Engineer: The target is a ferric uptake regulator family protein from Mucilaginibacter: MRDLINEIKLRPISQVILKYLMDHREPVDAETIWLDVKANGATFSIGSIYGHLKRMEDAGIIVKVPKTDRKALYQYISSNA

The starting nanobody is: EVQLLESGGGEVQPGGSLRLSCAASGFTSSDNHMSWYRQAPGKQREWVSIINSEGNTYYAESVKGRFTISRDNAKNTLYLQMSSLRAEDTAVYYCARTITFFDEDGNIVIEIYWGQGTLVTVKP

Structure prediction before any mutation:
């Protein structure tokens, strides 16, 4: 029974990114996420977005969806609440 | 009580096939984000395949085209059909249910419920 449940609290910026992806069900690239989230008052570098996205991908709550060879698109994988 | 019980692991030859099953109880698997992960000896647990509540499927690049995730809603059971197996696929395979919720302070929390795992060994 031990270690059958893992709990992850997201860092504040990761939460902002995830809430954005939950509201935008279509796949979207990292630069668009960064611009839209920044326009709503969040401050972080474009370079740091990939770290936030990678951590959430590793946790299995978002996926990369390759739409083109040049850009990865990211999408929230919904679960019913 | 939420429970996930994997089965179907075993030994296979390279190029072989195996189907893993995950019997879910305590919740309706088709209403949930369900996934398969694996953990090879000495490595971190990594995701393999995901099926979301809308039925969309996703695969890690290393297994794309060889593995198929599916579910049987009548049996509340998740499957992973594995084909063209290779030595690097040797791992303990885990079924997982992921939920996302808000805590008392409004923070997003992710809970991952794991099964106990089933061992898949691809002989050299």
């Amino acid at each position: 029974m031990r270690d059958l449940i893992n709990e992850i609290k997201l860092r504040p910026i990761s939460q902002v990114i995830l809430k954005y992806l939950m509201d935008h069900r279509e796949p979207v690239d990292a630069e668009t996420i960064w611009l839209d989230v920044k326009a709503n008052g969040a401050t972080f570098s474009i370079g740091s977005i990939y770290g936030h996205l990678k951590r959430m991908e590793d946790a299995g709550i978002i996926v990369k969806v390759p739409k083109t060879d040049r850009k990865a698109l990211y999408q929230y994988i919904s679960s019913n609440a | 009580e939420v429970q996930l019980l994997e089965s179907g692991g075993g030994e296979v030859q390279p190029g072989g096939s195996l189907r893993l099953s995950c019997a879910a109880s305590g919740f309706t698997s088709s209403d949930n984000h369900m996934s398969w992960y694996r953990q090879a000896p000495g490595k971190q647990r990594e995701w393999v395949s995901i099926i979301n509540s809308e039925g969309n499927t996703y695969y890690a690049e290393s297994v794309k085209g060889r593995f198929t995730i599916s579910r049987d809603n009548a049996k509340n059971t998740l499957y992973l059909q594995m084909s063209s197996l290779r030595a690097e696929d040797t791992a303990v395979y885990y079924c997982a249910r992921t939920i996302t919720f808000f805590d008392e302070d409004g923070n997003i929390v992710i809970e991952i419920y794991w099964g106990q795992g089933t061992l898949v060994t691809v002989k050299p």

Analyst: All structures and outcomes here are computed predictions, unconfirmed by experiment.

Engineer: The binder's Ser53, in CDR2, grazes the target's Ser78. Would binding be better or worse after S53P?

Analyst: Worse, by prediction, so serine stays. The candidate has no reliable placement on the target. Proline restricts the backbone, which may disfavour the shape this loop needs.

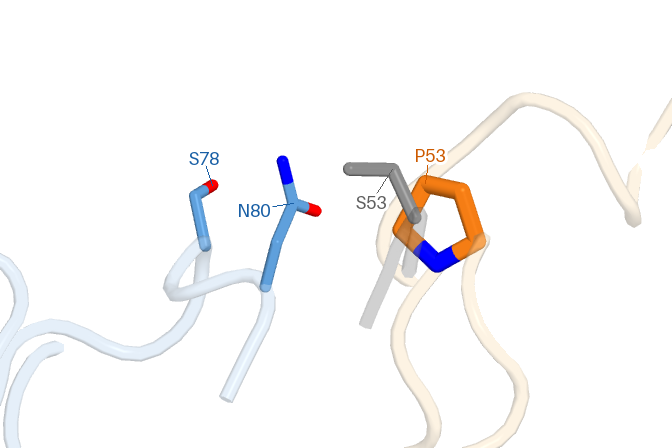
S53P near the target's Ser78 and Asn80, with the old side chain gray, the new one orange and target residues blue. Dashes in these pictures mark polar contacts in a single prediction; the text follows the consensus of the predictions, so the two can differ.

Engineer: Ser29 in CDR1 makes no consistent target contact. How does S29V affect recognition?

Analyst: Predicted recognition is essentially the same, and the edit is dropped. Valine makes no lasting contact either, which probably explains this, despite some packing shifts along CDR3.

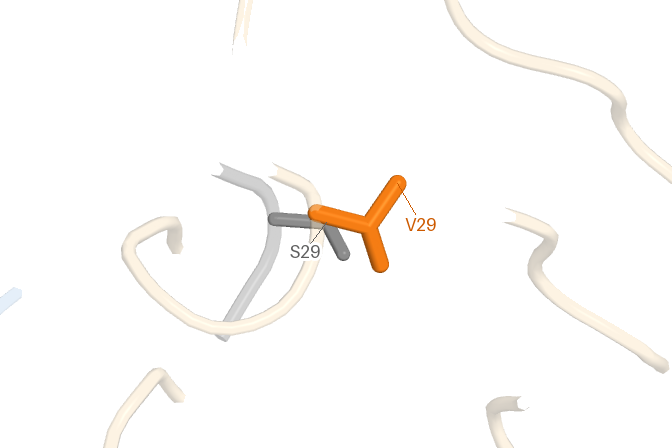
S29V, with no target residue near enough to draw.

Engineer: Ile99 in CDR3 also lacks a regular partner on the target. Does I99M make a better or a worse binder?

Analyst: Neither; it is modelled as comparable, so isoleucine stays. Methionine also finds no partner, so the swap presumably matters little to the interface.

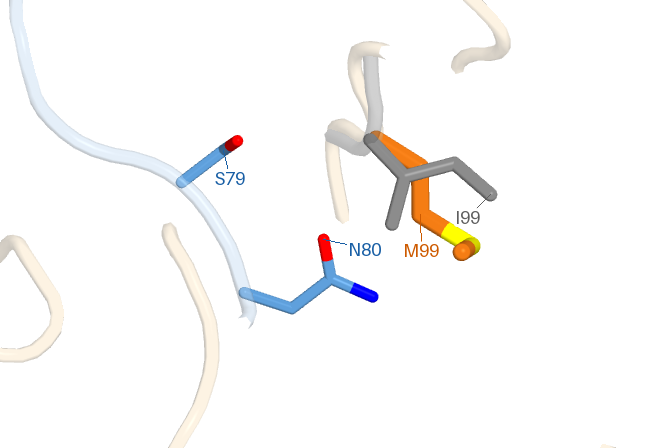
I99M near the target's Ser79 and Asn80.

Engineer: Ile110 in CDR3 forms a backbone hydrogen bond with the target's Ile8 and rests against its Leu10 and Ile61. What is the expected effect of I110Q?

Analyst: It is expected to diminish binding and is set aside. No dependable bound arrangement emerges. A polar amide probably suits those hydrophobic target side chains poorly.

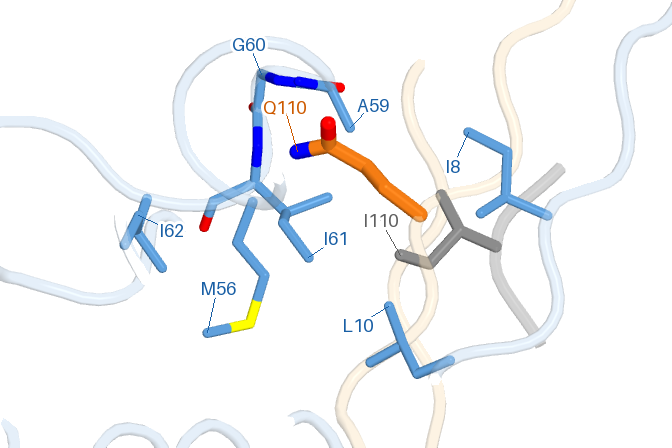
I110Q laid onto the earlier design's pose, near the target's Ile8, Leu10 and Ile61.

Engineer: The backbone of the binder's Ile112 hydrogen-bonds to that of the target's Asn6. Is binding better or worse after I112L?

Analyst: Worse, the prediction suggests, so the working design is unchanged. The candidate's position is uncertain, leaving no contacts to explain why such a similar side chain fares worse.

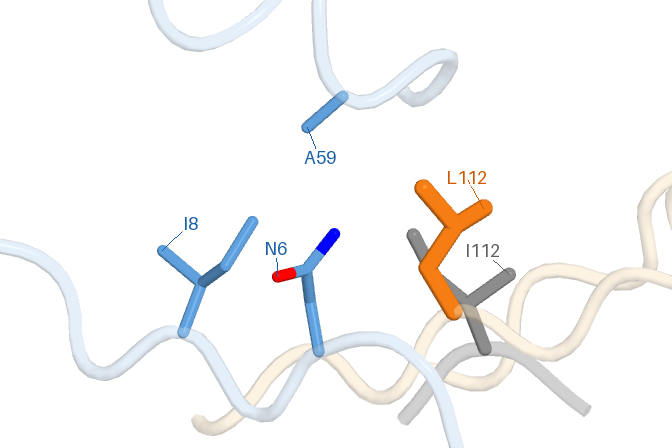
I112L beside the target's Asn6, Ile8 and Ala59.

Engineer: Back at the binder's Ile110, against the target's Leu10 and Ile61, what does I110K do to recognition?

Analyst: Predicted recognition suffers, and isoleucine remains. As with glutamine, no trustworthy complex appears. Burying a charge in this hydrophobic patch is likely costly.

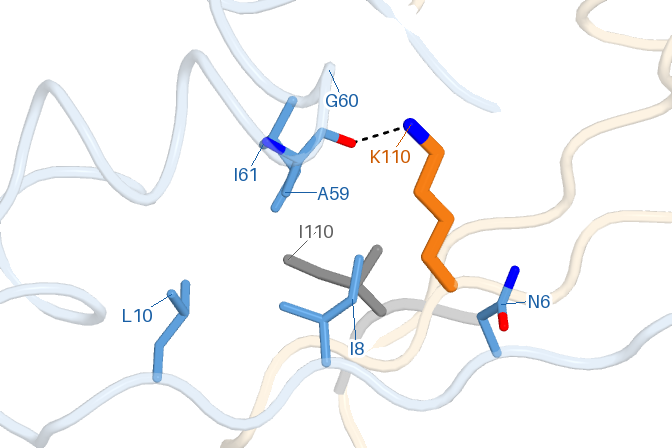
I110K among the target's Ile8, Leu10 and Ile61.

Engineer: Thr100 in CDR3 just brushes the target's Tyr76. Does T100V give a better or a worse binder?

Analyst: A better one, as computed, so T100V enters the working design. Valine lightly touches the target's Met22, Ile61 and Tyr76. It swaps a hydroxyl for a methyl at nearly the same size, which probably suits these largely nonpolar neighbours.

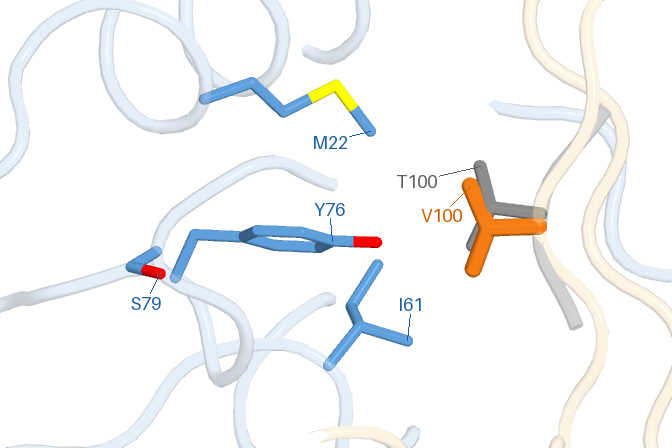
T100V near the target's Met22, Ile61 and Tyr76.

Engineer: Glu54 in CDR2 currently hydrogen-bonds to the target's Ser79. What should I expect from E54D?

Analyst: No real effect on predicted binding, so glutamate stays. Aspartate lies against the target's Ser79 and hydrogen-bonds to its Asn80 backbone, apparently trading one polar contact for another.

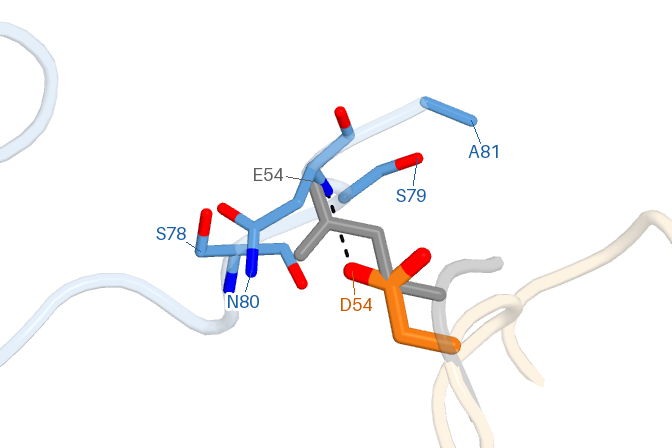
E54D beside the target's Ser79 and Asn80.

Engineer: The binder's Ile112 now touches the target's Ile8, besides its backbone bond to Asn6. Would I112Y bind better or worse?

Analyst: Better, by prediction, and I112Y is carried forward. Tyrosine keeps both contacts, adds packing against the target's Asn6 and hydrogen-bonds to its Ala59 backbone. The long, hydroxyl-tipped side chain plausibly bridges the target's strand and a nearby helix. The binder's Ile108 also gains a backbone bond to the target's Leu10, and its Asp103 a salt bridge to the target's Lys9.

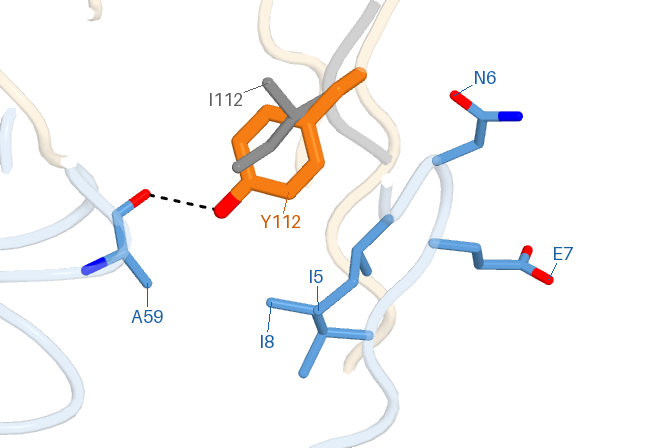
I112Y with the target's Asn6, Ile8 and Ala59.

Engineer: The binder's Val100 sits lightly against the target's Met22, Ile61 and Tyr76. How does recognition respond to V100Y?

Analyst: It suffers greatly in the prediction, so valine stays. The candidate cannot be placed with confidence; the ring is probably too bulky for this space.

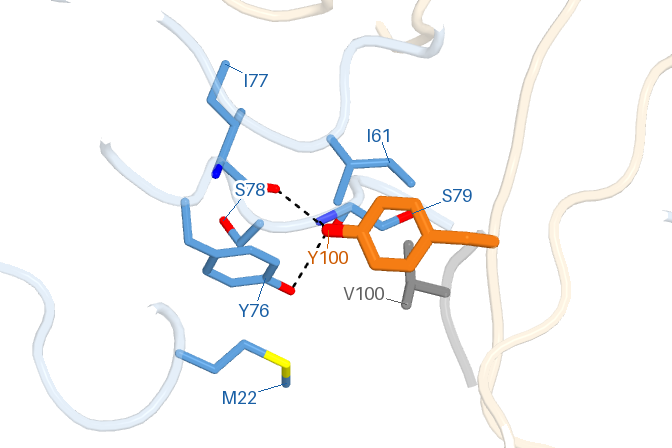
V100Y near the target's Met22, Ile61 and Tyr76.

Engineer: The binder's Tyr112 engages the target's Asn6, Ile8 and Ala59. Is Y112M a better or a worse binder?

Analyst: A worse one, as modelled, so tyrosine is kept. Methionine retains the backbone bond and touches the target's Ile8 and Ala59, but loses the Asn6 packing and Ala59 hydrogen bond. Hydrophobic contact alone seems unable to replace the ring and hydroxyl.

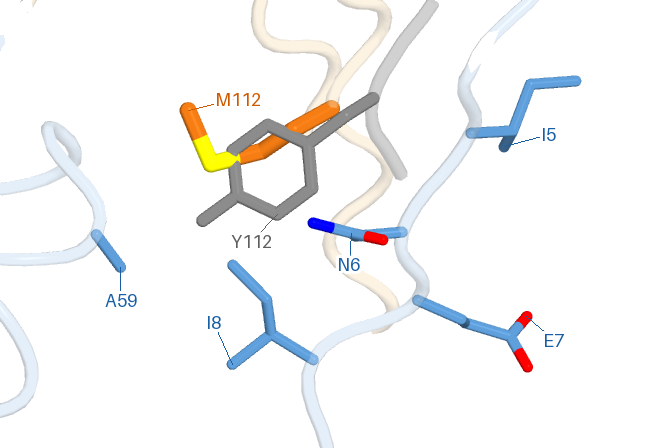
Y112M with the target's Asn6, Ile8 and Ala59.

Engineer: His33 in CDR1 leans on the target's Ile77. What is H33L expected to do?

Analyst: It is expected to enhance binding greatly, and joins the working design. Leucine contacts the target's Ile77 and Ser78, and may fit this loop more snugly than a polar ring. The binder's Tyr58 and Val100 gain packing against the target's Ile77 and Ile61, respectively. The binder's Glu54 loses its hydrogen bonds to the target, suggesting they are dispensable.

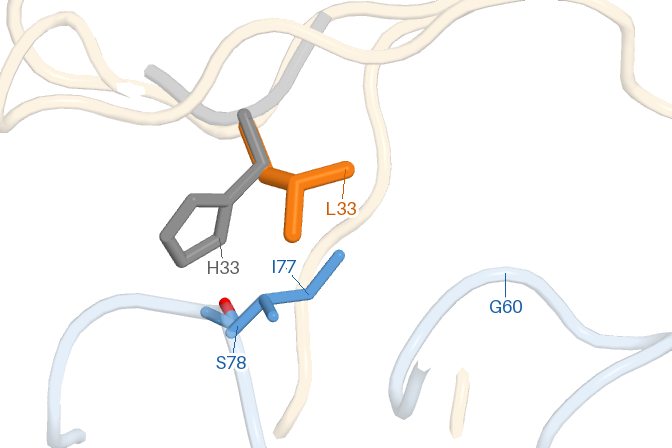
H33L beside the target's Gly60, Ile77 and Ser78.

Engineer: Asn107 in CDR3 touches the target's Lys9 and Gln15, hydrogen-bonding to the latter. Better or worse after N107D?

Analyst: Neither; predicted binding is similar, and asparagine stays. Aspartate touches both residues but exchanges the hydrogen bond for a salt bridge with Lys9, seemingly an even trade.

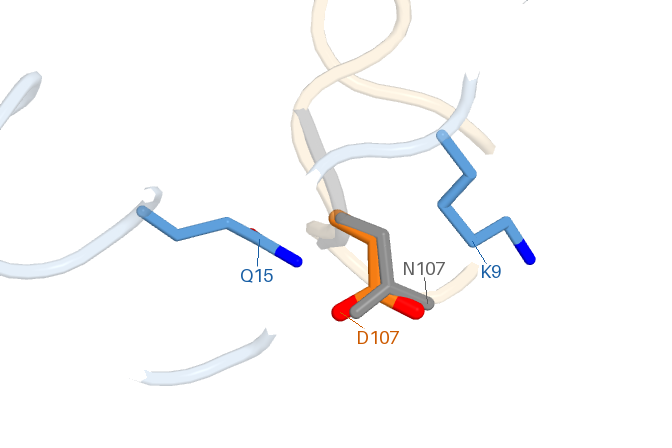
N107D with the target's Lys9 and Gln15.

Engineer: The binder's Ser53 now skims the target's Ser79. How does S53P affect recognition in this working design?

Analyst: Modelled recognition suffers again, so serine remains. Proline does settle against Ser79, but its backbone restriction may outweigh that contact.

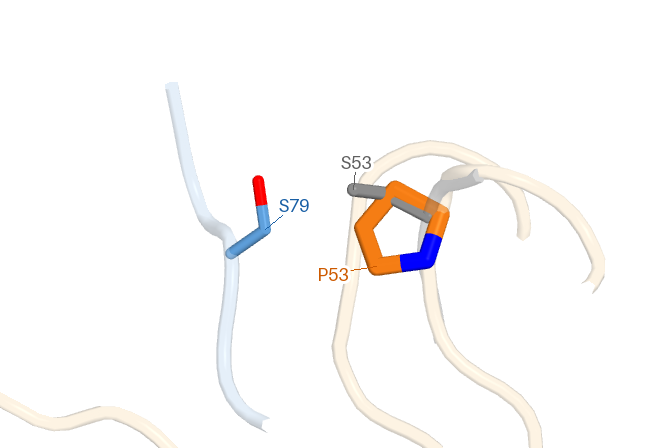
S53P beside the target's Ser79.

Engineer: The binder's Leu33 contacts the target's Ile77 and Ser78. Does L33Q make a better or a worse binder?

Analyst: Neither; the prediction is comparable, and leucine is retained. Glutamine gives up that packing but hydrogen-bonds to the backbone of the target's Gly60, which may compensate.

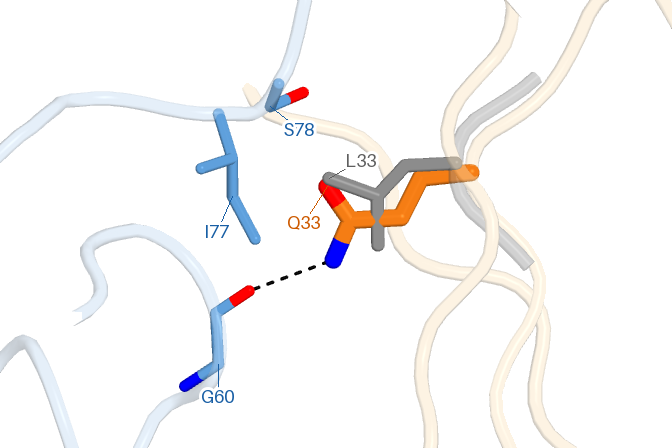
L33Q near the target's Gly60, Ile77 and Ser78.

Engineer: From that same leucine and its contacts, what is the expected effect of L33V?

Analyst: Binding is expected to diminish, so leucine stays. Valine touches the target's Ile77 but loses Ser78. It is probably too short to match leucine's packing, and lacks glutamine's amide.

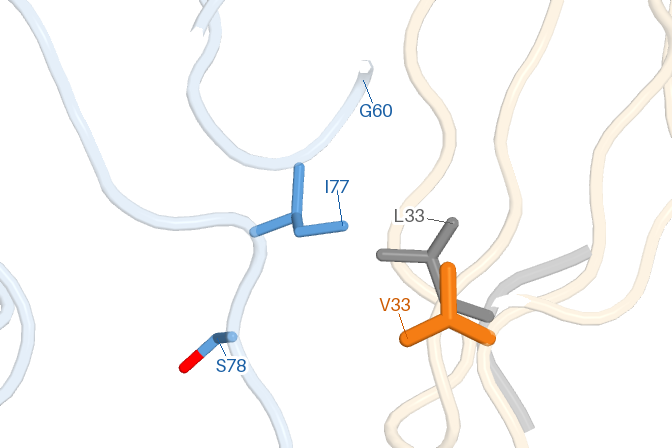
L33V near the target's Gly60, Ile77 and Ser78.

Engineer: Ile50 in CDR2 lies against the target's Gly60 and Ile77. Would I50T bind better or worse?

Analyst: Far worse, by prediction, and it is discarded. Threonine keeps only the Ile77 contact. The binder's Trp47 also loses the target's Glu57 and Asp58, and the binder's Asn52 its hydrogen bond to Ile77. Isoleucine's nonpolar bulk may support this whole patch.

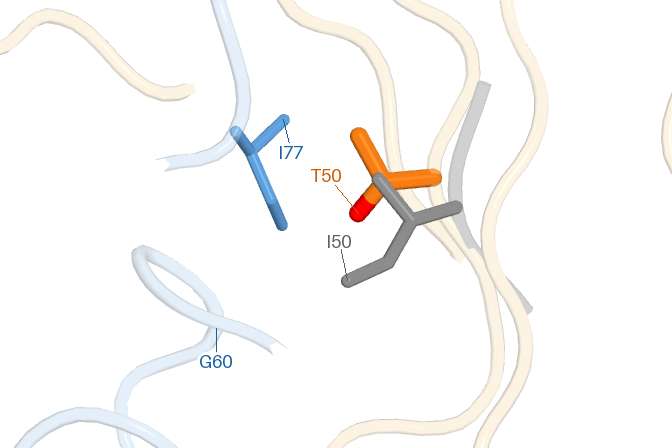
I50T with the target's Gly60 and Ile77.

Engineer: The binder's Val100 now rests on the target's Ile61. What does V100I do to recognition?

Analyst: Computed recognition suffers, so valine stays. Isoleucine contacts both Ile61 and Tyr76 of the target, but its extra carbon may crowd the site, consistent with the tyrosine result.

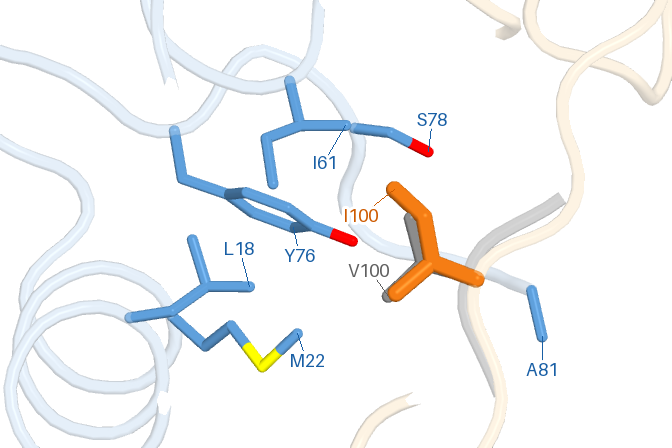
V100I among the target's Met22, Ile61 and Tyr76.

Engineer: Which design is best overall?

Analyst: The one carrying H33L+T100V+I112Y, with a confidently modelled interface and far better predicted binding than the start: EVQLLESGGGEVQPGGSLRLSCAASGFTSSDNLMSWYRQAPGKQREWVSIINSEGNTYYAESVKGRFTISRDNAKNTLYLQMSSLRAEDTAVYYCARTIVFFDEDGNIVIEYYWGQGTLVTVKP

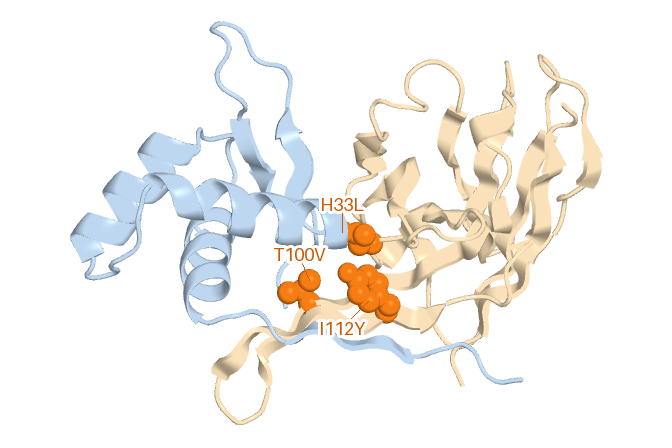
The final complex, with the target pale blue, the binder pale orange and side chains changed from the start as orange spheres.

Engineer: What does this target want from a binder?

Analyst: The predictions favor a CDR3 whose backbone, at binder positions 108, 110, 112 and 114, pairs with the target's Leu10, Ile8, Asn6 and Leu4. Along it, they favor hydrophobic Ile110 against the target's Leu10 and Ile61, and Tyr112 reaching the target's Ala59 backbone. Binder position 100 does best with small, nonpolar valine.

Around the target's Gly60 and Ile77, they favor the binder's Ile50, with leucine or glutamine at 33 rather than histidine or valine. The binder changes to avoid, on these predictions, are polar or charged residues at 110, threonine at 50, leucine or methionine at 112, side chains larger than valine at 100, and proline at 53.